The target is a glyoxalase/bleomycin resistance protein/dioxygenase superfamily protein from Brucellaceae.

Target sequence: MFMIIERAFIMQTGQLKPTQILESALYVRDIEEAVQFYRDILGLELALPHNHRNAFFRCGTGILLVFDAKETVKPAPEGALPIPTHGTTGAGHMCFAASREQIAEWKQHFAKHGIEIEREFDWPNGARSLYIRDPSGNSLEFAEPKLWNNG

Starting binder sequence: SEKERRFYAAIKKLRKKMEEAETESDFDYYQNSAYLTYFSLGLSEELKEELKEIVEEAREVFDRR

Predicted starting complex, target first:
């Protein structure tokens, strides 16, 4: 009885919690400059036509949202989708998953495009990370997924 | 279909908003609303091309003002 009740409780009390990060957001000073970097150098695909407010890029199953904060702090006009305002100043950060072999390939690719490697090192568990800056000074990382023991 | 009906109803309103927008910023916002509506409804590539034409036409009207 006690063991049966405990198993039933576990099965019934599935937790309400977020399960996946659907979108990541970065803020840039100039959307066209960002498109030249994220699409033309990183090879990401635009999910829909960009404009002076944003460029949205597909990345695996997720979306990288790139915004000009000067635009996103303005309230939605009447009749538009009622998205709340947002925007920050200063450098953001995000990380793309990559194998160790892919990180070496990224390093060579960035060298060809004149993009400085700001940092490269192994974490205590042996995972490799590589860091660059986008044109707006956002910190971009390429890291092996095992950094978080996720494989 | 019902999804296509909802799309066309929304785009009719948003096209007018784009054409009558006071600023480039408002135009871009309405454009985004239109594409996000298209995407959220899971519509065909043919409708995506039609939406591109609608937005281009709205841009021409906006620019002439």
């Amino acid at each position: 009885m006690f063991m049966i009740i405990e198993r039933a409780f576990i099965m019934q009390t599935g937790q309400l919690k977020p399960t996946q990060i659907l979108e990541s957001a970065l803020y840039v000073r100039d959307i066209e400059e960002a498109v030249q970097f994220y699409r033309d150098i990183l090879g990401l695909e635009l999910a829909l036509p960009h404009n002076h407010r944003n460029a949205f890029f597909r990345c695996g199953t997720g979306i990288l949202l790139v915004f000009d904060a000067k635009e996103t702090v303005k309230p939605a006009p009447e009749g538009a989708l009622p998205i709340p305002t947002h925007g920050t100043t200063g450098a953001g950060h995000m990380c793309f998953a990559a194998s160790r072999e892919q990180i070496a390939e990224w390093k060579q690719h960035f060298a060809k495009h004149g993009i400085e490697i700001e940092r490269e090192f192994d974490w205590p568990n042996g995972a490799r990370s590589l860091y660059i800056r986008d044109p707006s000074g956002n910190s971009l990382e390429f890291a092996e997924p095992k950094l978080w023991n996720n494989g | 279909s019902e999804k296509e009906r909802r799309f066309y109803a929304a785009i009719k309103k948003l096209r007018k908003k784009m054409e009558e927008a006071e600023t480039e910023s408002d135009f871009d916002y309405y454009q985004n609303s239109a594409y996000l509506t298209y995407f959220s409804l899971g519509l065909s590539e043919e409708l995506k091309e039609e939406l591109k034409e609608i937005v281009e036409e709205a841009r021409e009207v906006f620019d002439r003002r």

All structures and binding effects here are computational predictions, not experimental measurements.

## Positions 26 and 33

What does D26F+S33F do to the starting design? It is predicted to impair binding. On the binder's second helix, Phe26 rests against the target's Pro77 as aspartate did, but Phe33 cannot make the serine's hydrogen bond to the target's Leu81 backbone. Although binder Tyr29 picks up a bond to that backbone, Tyr30 loses its bond to target Glu78, and Leu36 separates from Leu81. A bulky ring at 33 may crowd this loop of the target. The starting design remains the running best.

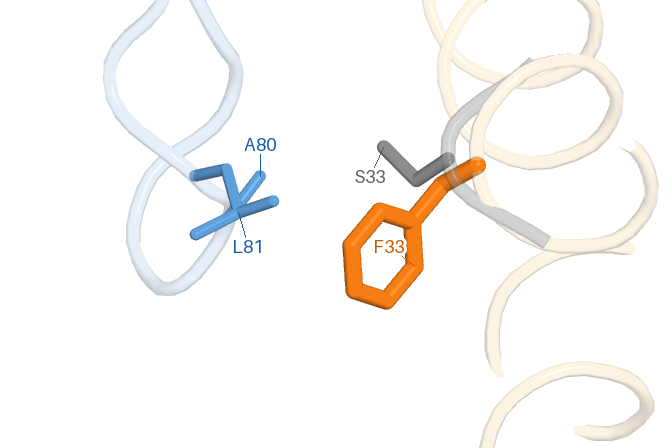
S33F beside target Ala80 and Leu81, with the old side chain in gray, the new one in orange and target residues in blue. These views use one predicted model apiece and draw its polar contacts as dashes; the discussion ignores those that don't recur across predictions.

## Positions 25 and 29

How does S25E+Y29V fare? Predicted affinity is about the same, and the running best stands. Binder Ser25 hydrogen-bonds to the target's Glu71, whereas glutamate puts a like charge beside it. Val29 still touches target Arg53 and Pro77 but gives up the tyrosine's contacts with Ala76 and Ala80 and its bond to the Ile83 backbone. Either these changes matter little, or one replacement offsets the other.

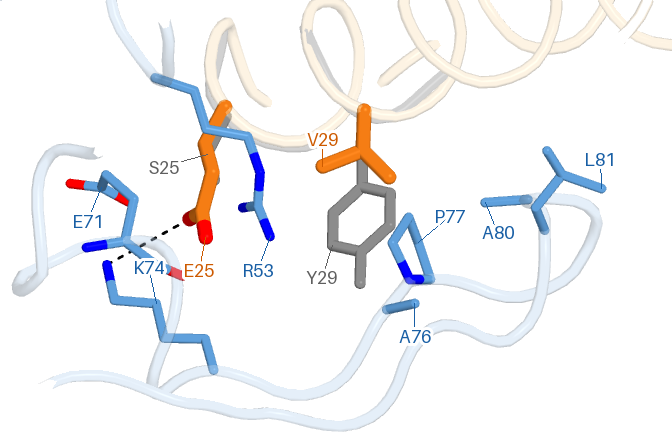
Y29V and S25E among target Arg53, Glu71, Ala76, Pro77 and Ala80.

## Position 29

What happens with Y29Q alone? The result is a predicted gain, and this mutant becomes the running best. Glutamine keeps the contacts with the target's Arg53 and Pro77 and hydrogen-bonds to the backbone of Pro75 instead of Ile83. It touches fewer residues than tyrosine, so the benefit may come from a slimmer, uncharged side chain fitting more easily between the arginine and the loop.

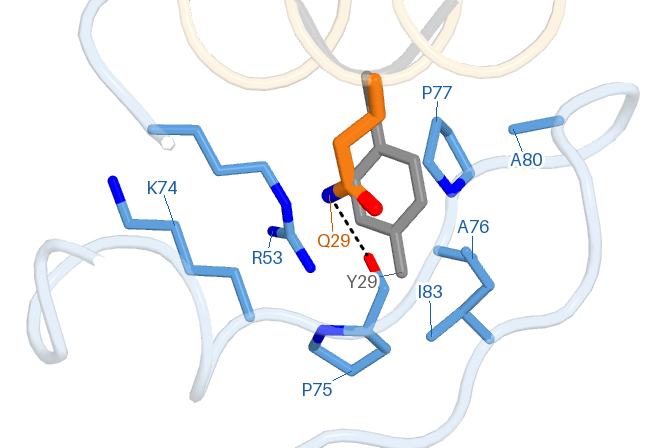
Y29Q with target Arg53, Pro75, Pro77 and Ile83.

## Positions 14 and 29

How does L14I+Q29K compare with the running best? It is expected to reduce affinity and is dropped. Lys29 lies along the target's Arg53, Ala76 and Pro77, but loses the Pro75 bond and brings a positive charge close to the arginine. In the binder's first helix, Leu14 only grazes target Gly79, and isoleucine makes no lasting contact. Charge repulsion is the likelier cause, though the replacements are not tested separately.

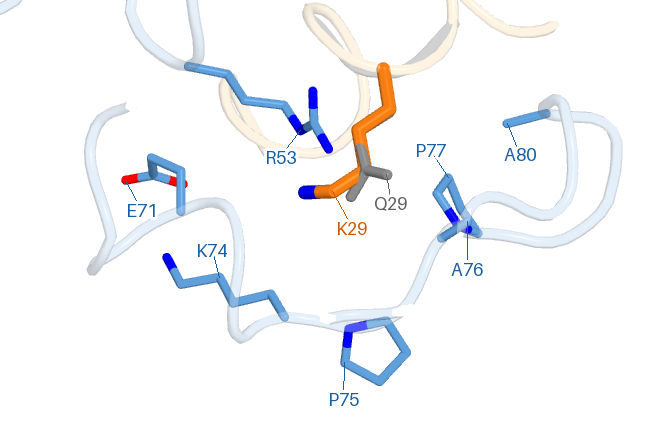
Q29K near target Arg53, Pro75, Ala76 and Pro77.

## Positions 32 and 35

What is the effect of N32A+Y35A? The pair gives a predicted loss and is not kept. Binder Asn32 hydrogen-bonds to the target's Asn51 and Asn54, which alanine's methyl group cannot do. Tyr35 covers target Leu48 and Pro49, while alanine reaches only Leu48. Binder Glu24 also loses its bond to target His52. New bonds from binder Gln29 to the target's Lys74 backbone and from Gln31 to Asn51 apparently fail to compensate.

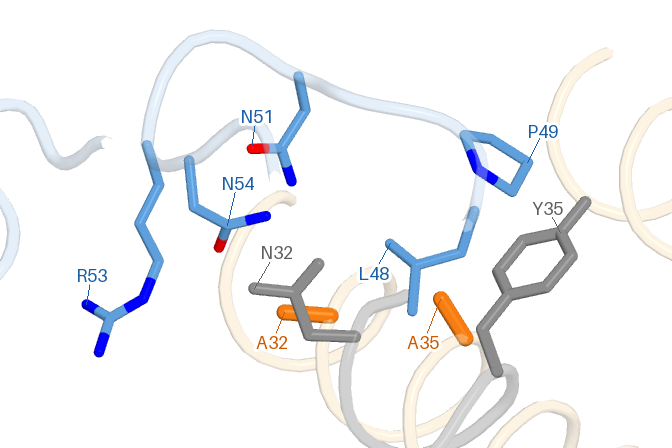
N32A and Y35A opposite target Leu48, Pro49, Asn51 and Asn54.

## Position 37

What does T37I do? Predicted binding is essentially unchanged, so threonine stays. Binder Thr37 has no steady contact with the target, and isoleucine merely brushes the target's Leu81. The position seems too peripheral for extra hydrophobic surface to count.

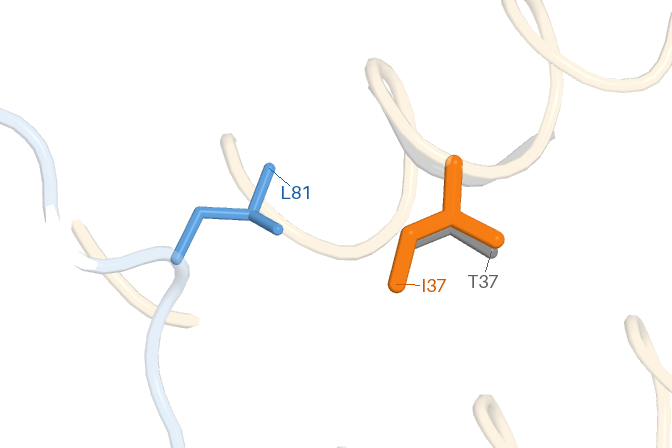
T37I near target Leu81.

## Positions 26 and 30

How does the binder respond to D26F+Y30D? It suffers a large predicted loss, and the mutant is discarded. In the running best, Asp26 meets the target's Pro77, while Tyr30 lies across Pro77, Gly79 and Ala80 and hydrogen-bonds to the Glu78 backbone. The mutant cannot be placed reliably on the target, so its contacts are unknown. Trading a broad ring for a short, charged group on a largely nonpolar patch is a plausible cause, but Phe26 may contribute.

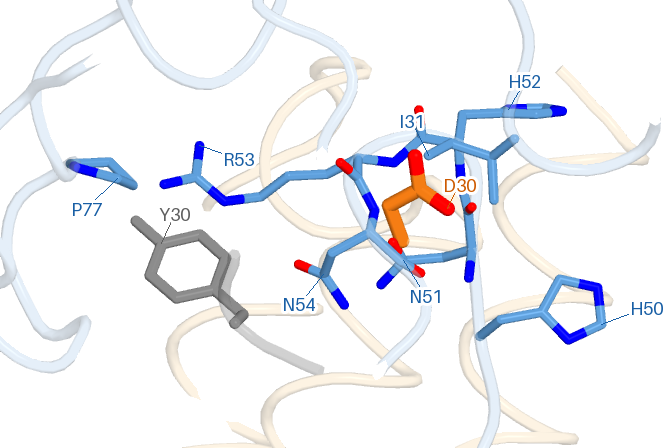
Y30D, laid onto the earlier design's pose, with target residues including Asn51, Arg53 and Pro77.

## Positions 25 and 33

What comes of S25P+S33M? It is predicted to impair binding severely and is set aside. Both binder serines give up hydrogen bonds: Pro25 only touches the target's Glu71, and Met33 leans on Ala80 and Leu81 without bonding to the backbone. Binder Gln29 also loses its Pro75 bond, and Tyr30 and Leu36 part from target Gly79 and Leu81, respectively. As with phenylalanine, a larger residue at 33 may displace the loop, and proline may alter the start of the binder's helix.

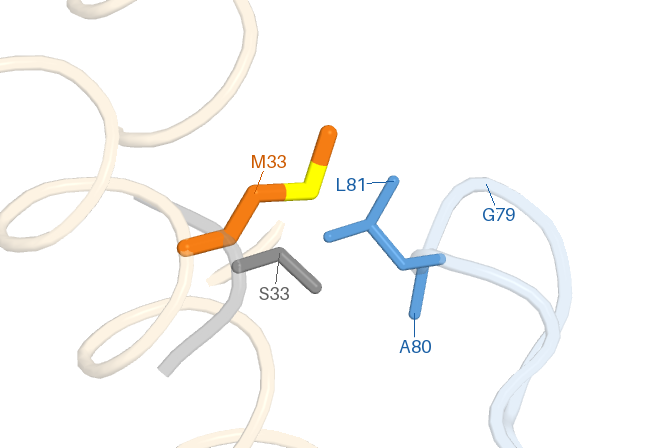
S33M beside target Gly79, Ala80 and Leu81.

## Positions 25 and 30

Where does S25W+Y30I leave the design? Affinity is expected to fall sharply, so the running best holds. Trp25 rests against the target's Glu71 and Lys74 without the serine's hydrogen bond. Ile30 retains Pro77 and Ala80 but loses Gly79 and the bond to the Glu78 backbone. Binder Lys17 and Gln29 gain contacts with target Gly79 and Ala76, respectively, yet added nonpolar contact seems a poor substitute for the lost polar ones.

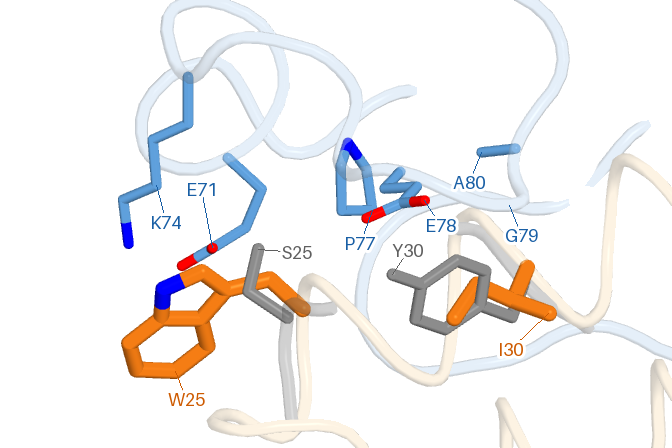
Y30I and S25W with target Glu71, Lys74 and the Pro77 to Ala80 stretch.

## Positions 24 and 29

What does E24Q+Q29A change? There is no clear predicted gain or loss, and the mutant is not adopted. Binder Gln24 touches the target's His52 without the glutamate's hydrogen bond. Ala29 keeps Pro77 but loses Arg53 and the Pro75 bond. Unless the replacements offset each other, neither bond is essential, which suggests that the earlier benefit at 29 owes more to removing tyrosine than to adding an amide.

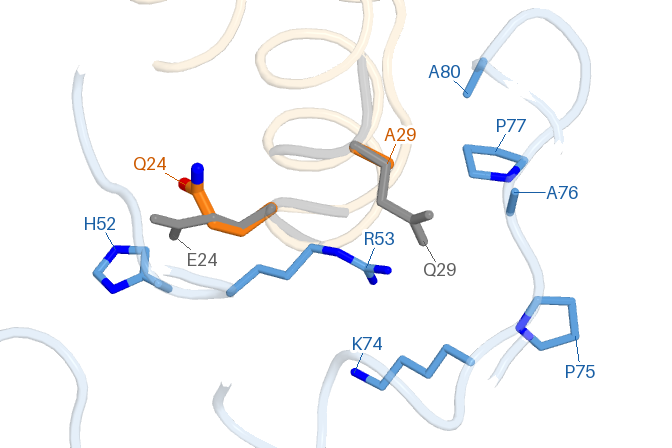
Q29A and E24Q with target His52, Arg53, Pro75 and Pro77.

## Positions 25 and 28

How does S25A+D28T perform? This mutant is expected to reduce affinity and goes no further. Without a hydroxyl, binder Ala25 only skims the target's Glu71 and Lys74. Thr28 contacts target Asn51, His52 and Arg53 but lacks the bond that Asp28 makes to the His52 backbone, and the bond from binder Glu24 to His52 also disappears. The thinning of these polar links probably explains the result, though no single one can be blamed.

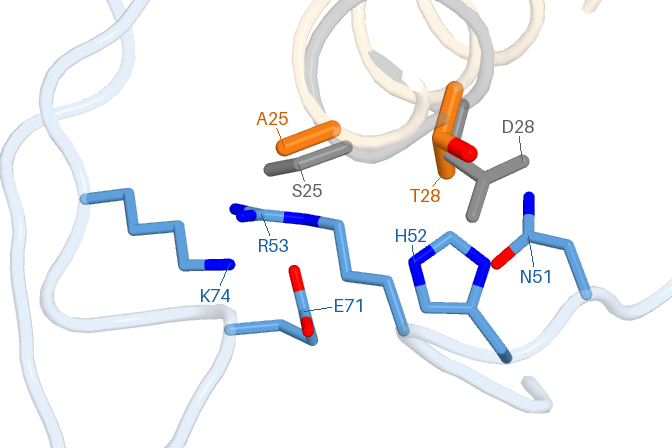
D28T and S25A with target Asn51, His52, Arg53, Glu71 and Lys74.

## Positions 29 and 48

What follows from Q29N+K48Q? Predicted affinity holds level, and the running best is unchanged. The shorter Asn29 contacts the target's Pro77 but no longer reaches Arg53 or Pro75, again suggesting that this position accepts small neutral residues. On the binder's third helix, Lys48 scarcely meets target Ala47, so little is lost when glutamine makes no stable contact.

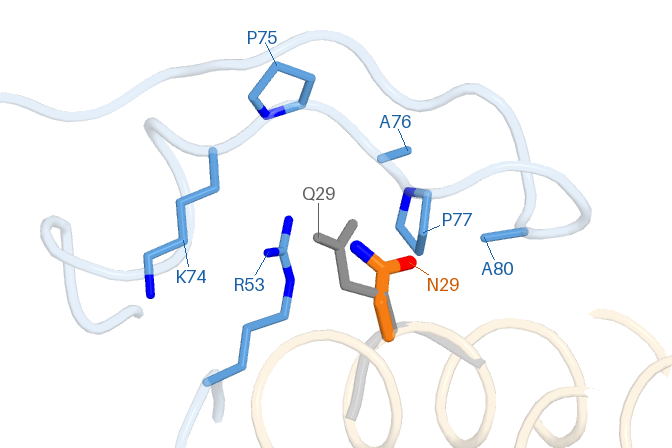
Q29N near target Arg53, Pro75 and Pro77.

## Position 17

What is the outcome of K17R? It is neutral for predicted binding, and lysine stays. Lys17, on the binder's first helix, lightly touches the target's Glu78 and Gly79. Arginine settles against both and hydrogen-bonds to the Glu78 backbone, while binder Phe39 gains contact with target Arg58. The contacts do not explain why these additions bring no benefit.

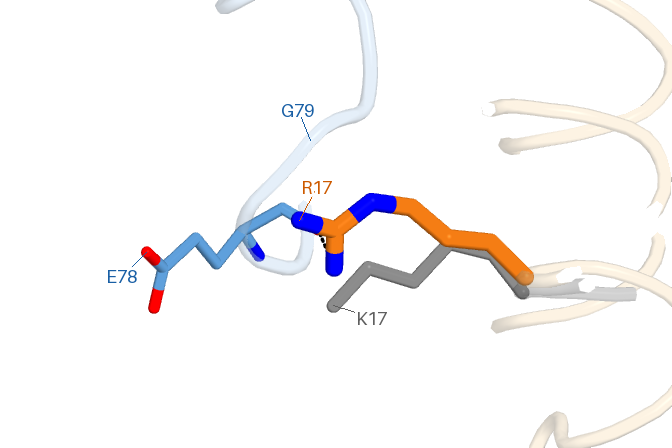
K17R beside target Glu78 and Gly79.

## Positions 30 and 36

How does Y30V+L36M turn out? A predicted loss rules it out of the running best. Binder Val30 hardly reaches the target's Pro77 and Ala80, and loses Gly79 and the Glu78 backbone bond. Met36 meets target Leu81 as leucine does, and binder Lys52 gains contact with target Pro49. The missing tyrosine is the likelier cause, consistent with the aspartate and isoleucine mutants at 30.

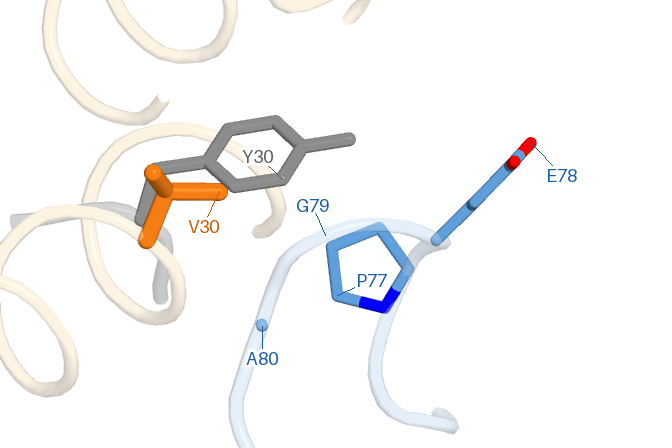
Y30V with target Pro77, Glu78, Gly79 and Ala80.

## Positions 31 and 48

What does Q31S+K48F do? It is predicted to improve binding and becomes the running best, with Y29Q retained. Binder Gln31 grazes the target's Pro49, His50 and Asn51, and serine only Asn51. Phe48 extends the lysine's faint contact with target Ala47 to Leu48 and Pro49, and binder Lys52 now rests on Pro49. A ring may suit this nonpolar stretch, and serine may leave more room beside it. These contacts are light, however, and neither replacement can be credited alone.

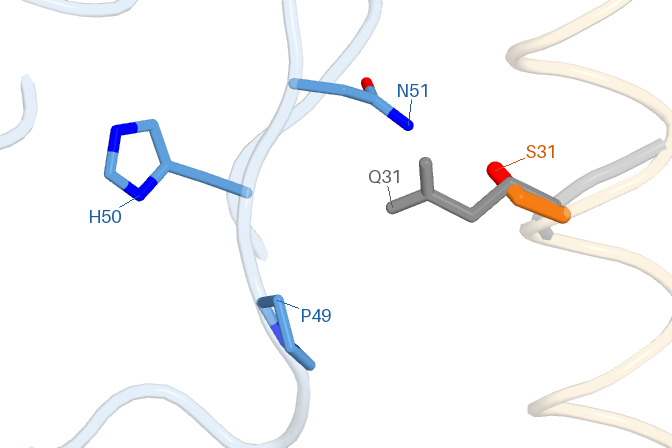
Q31S near target Pro49, His50 and Asn51.

## Position 25

How does S25K compare with the running best? It is expected to reduce affinity, so serine stays. Lysine might pair with the target's Glu71, but here it lies against target Lys74 instead, and the serine's hydrogen bond is gone. Binder Gln29 also trades its Pro75 bond for contact with Ala76. As a lone replacement, this is the clearest evidence that a short hydroxyl side chain suits position 25.

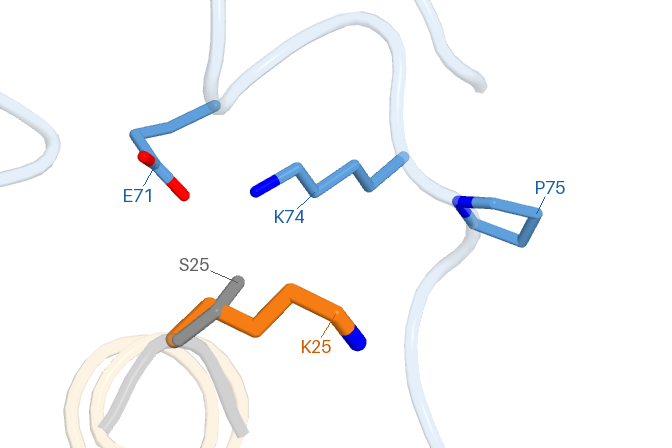
S25K with target Glu71, Lys74 and Pro75.

## Position 17 again

What does K17R do alongside Q31S+K48F? Once more, predicted binding hardly moves, and the replacement is left out. Arginine turns the lysine's glancing contacts into a hydrogen bond to the target's Glu78 backbone and closer contact with Gly79, while binder Glu24 nestles against target His52. An extra bond at this edge of the interface appears to be worth little.

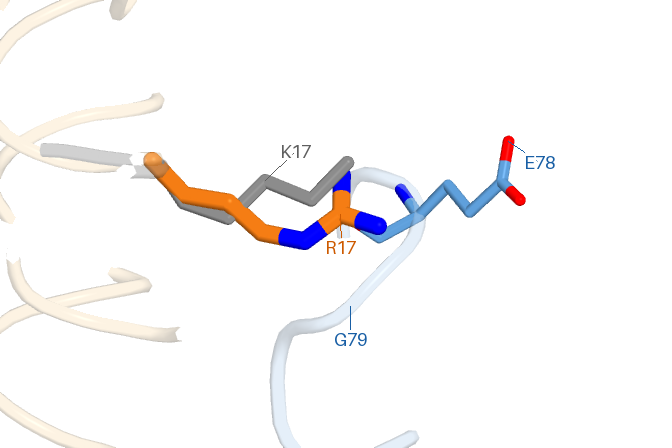
K17R with target Glu78 and Gly79.

## The overall best

The best design carries Y29Q+Q31S+K48F, a large predicted gain over the start, and its interface is modelled with confidence.

Final binder sequence: SEKERRFYAAIKKLRKKMEEAETESDFDQYSNSAYLTYFSLGLSEELFEELKEIVEEAREVFDRR

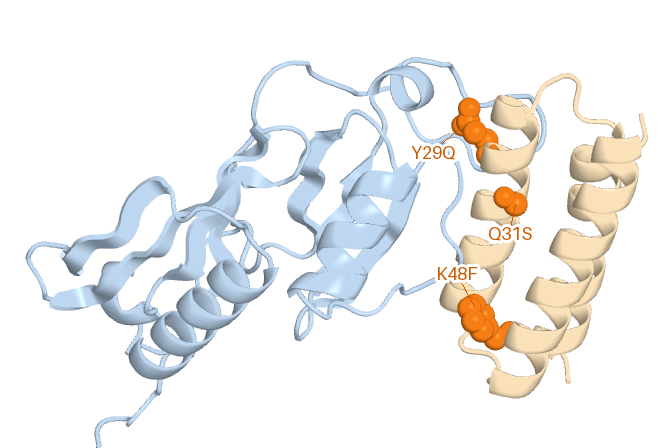
The whole final complex, with the target in pale blue, the binder in pale orange and the side chains that differ from the start as orange spheres.

## What this target wants

The predictions favor a binder whose second helix carries the interface, with small polar residues at particular spots. Ser25 bonds to the target's Glu71, Ser33 to the Leu81 backbone, and Asn32 to Asn51 and Asn54, with binder Asp28 also against Asn51. Tyr30 covers the target's Pro77 to Ala80 stretch and bonds to its backbone, while binder Leu36 meets Leu81. Position 29 prefers glutamine to tyrosine and appears to tolerate alanine or asparagine.

Around the target's Leu48 and Pro49, the predictions favor aromatic side chains: binder Tyr35 and Phe39, and Phe48 in combination with Ser31. Extra contact from binder positions 17 and 37 brings no predicted advantage.

They disfavor lysine at 25, positive charge at 29 beside the target's Arg53, bulk at 33, and trading Tyr30 for a smaller residue or the Asn32 and Tyr35 pair for alanines. Apart from lysine at 25, these cautions rest on paired replacements, so each residue's share is an inference.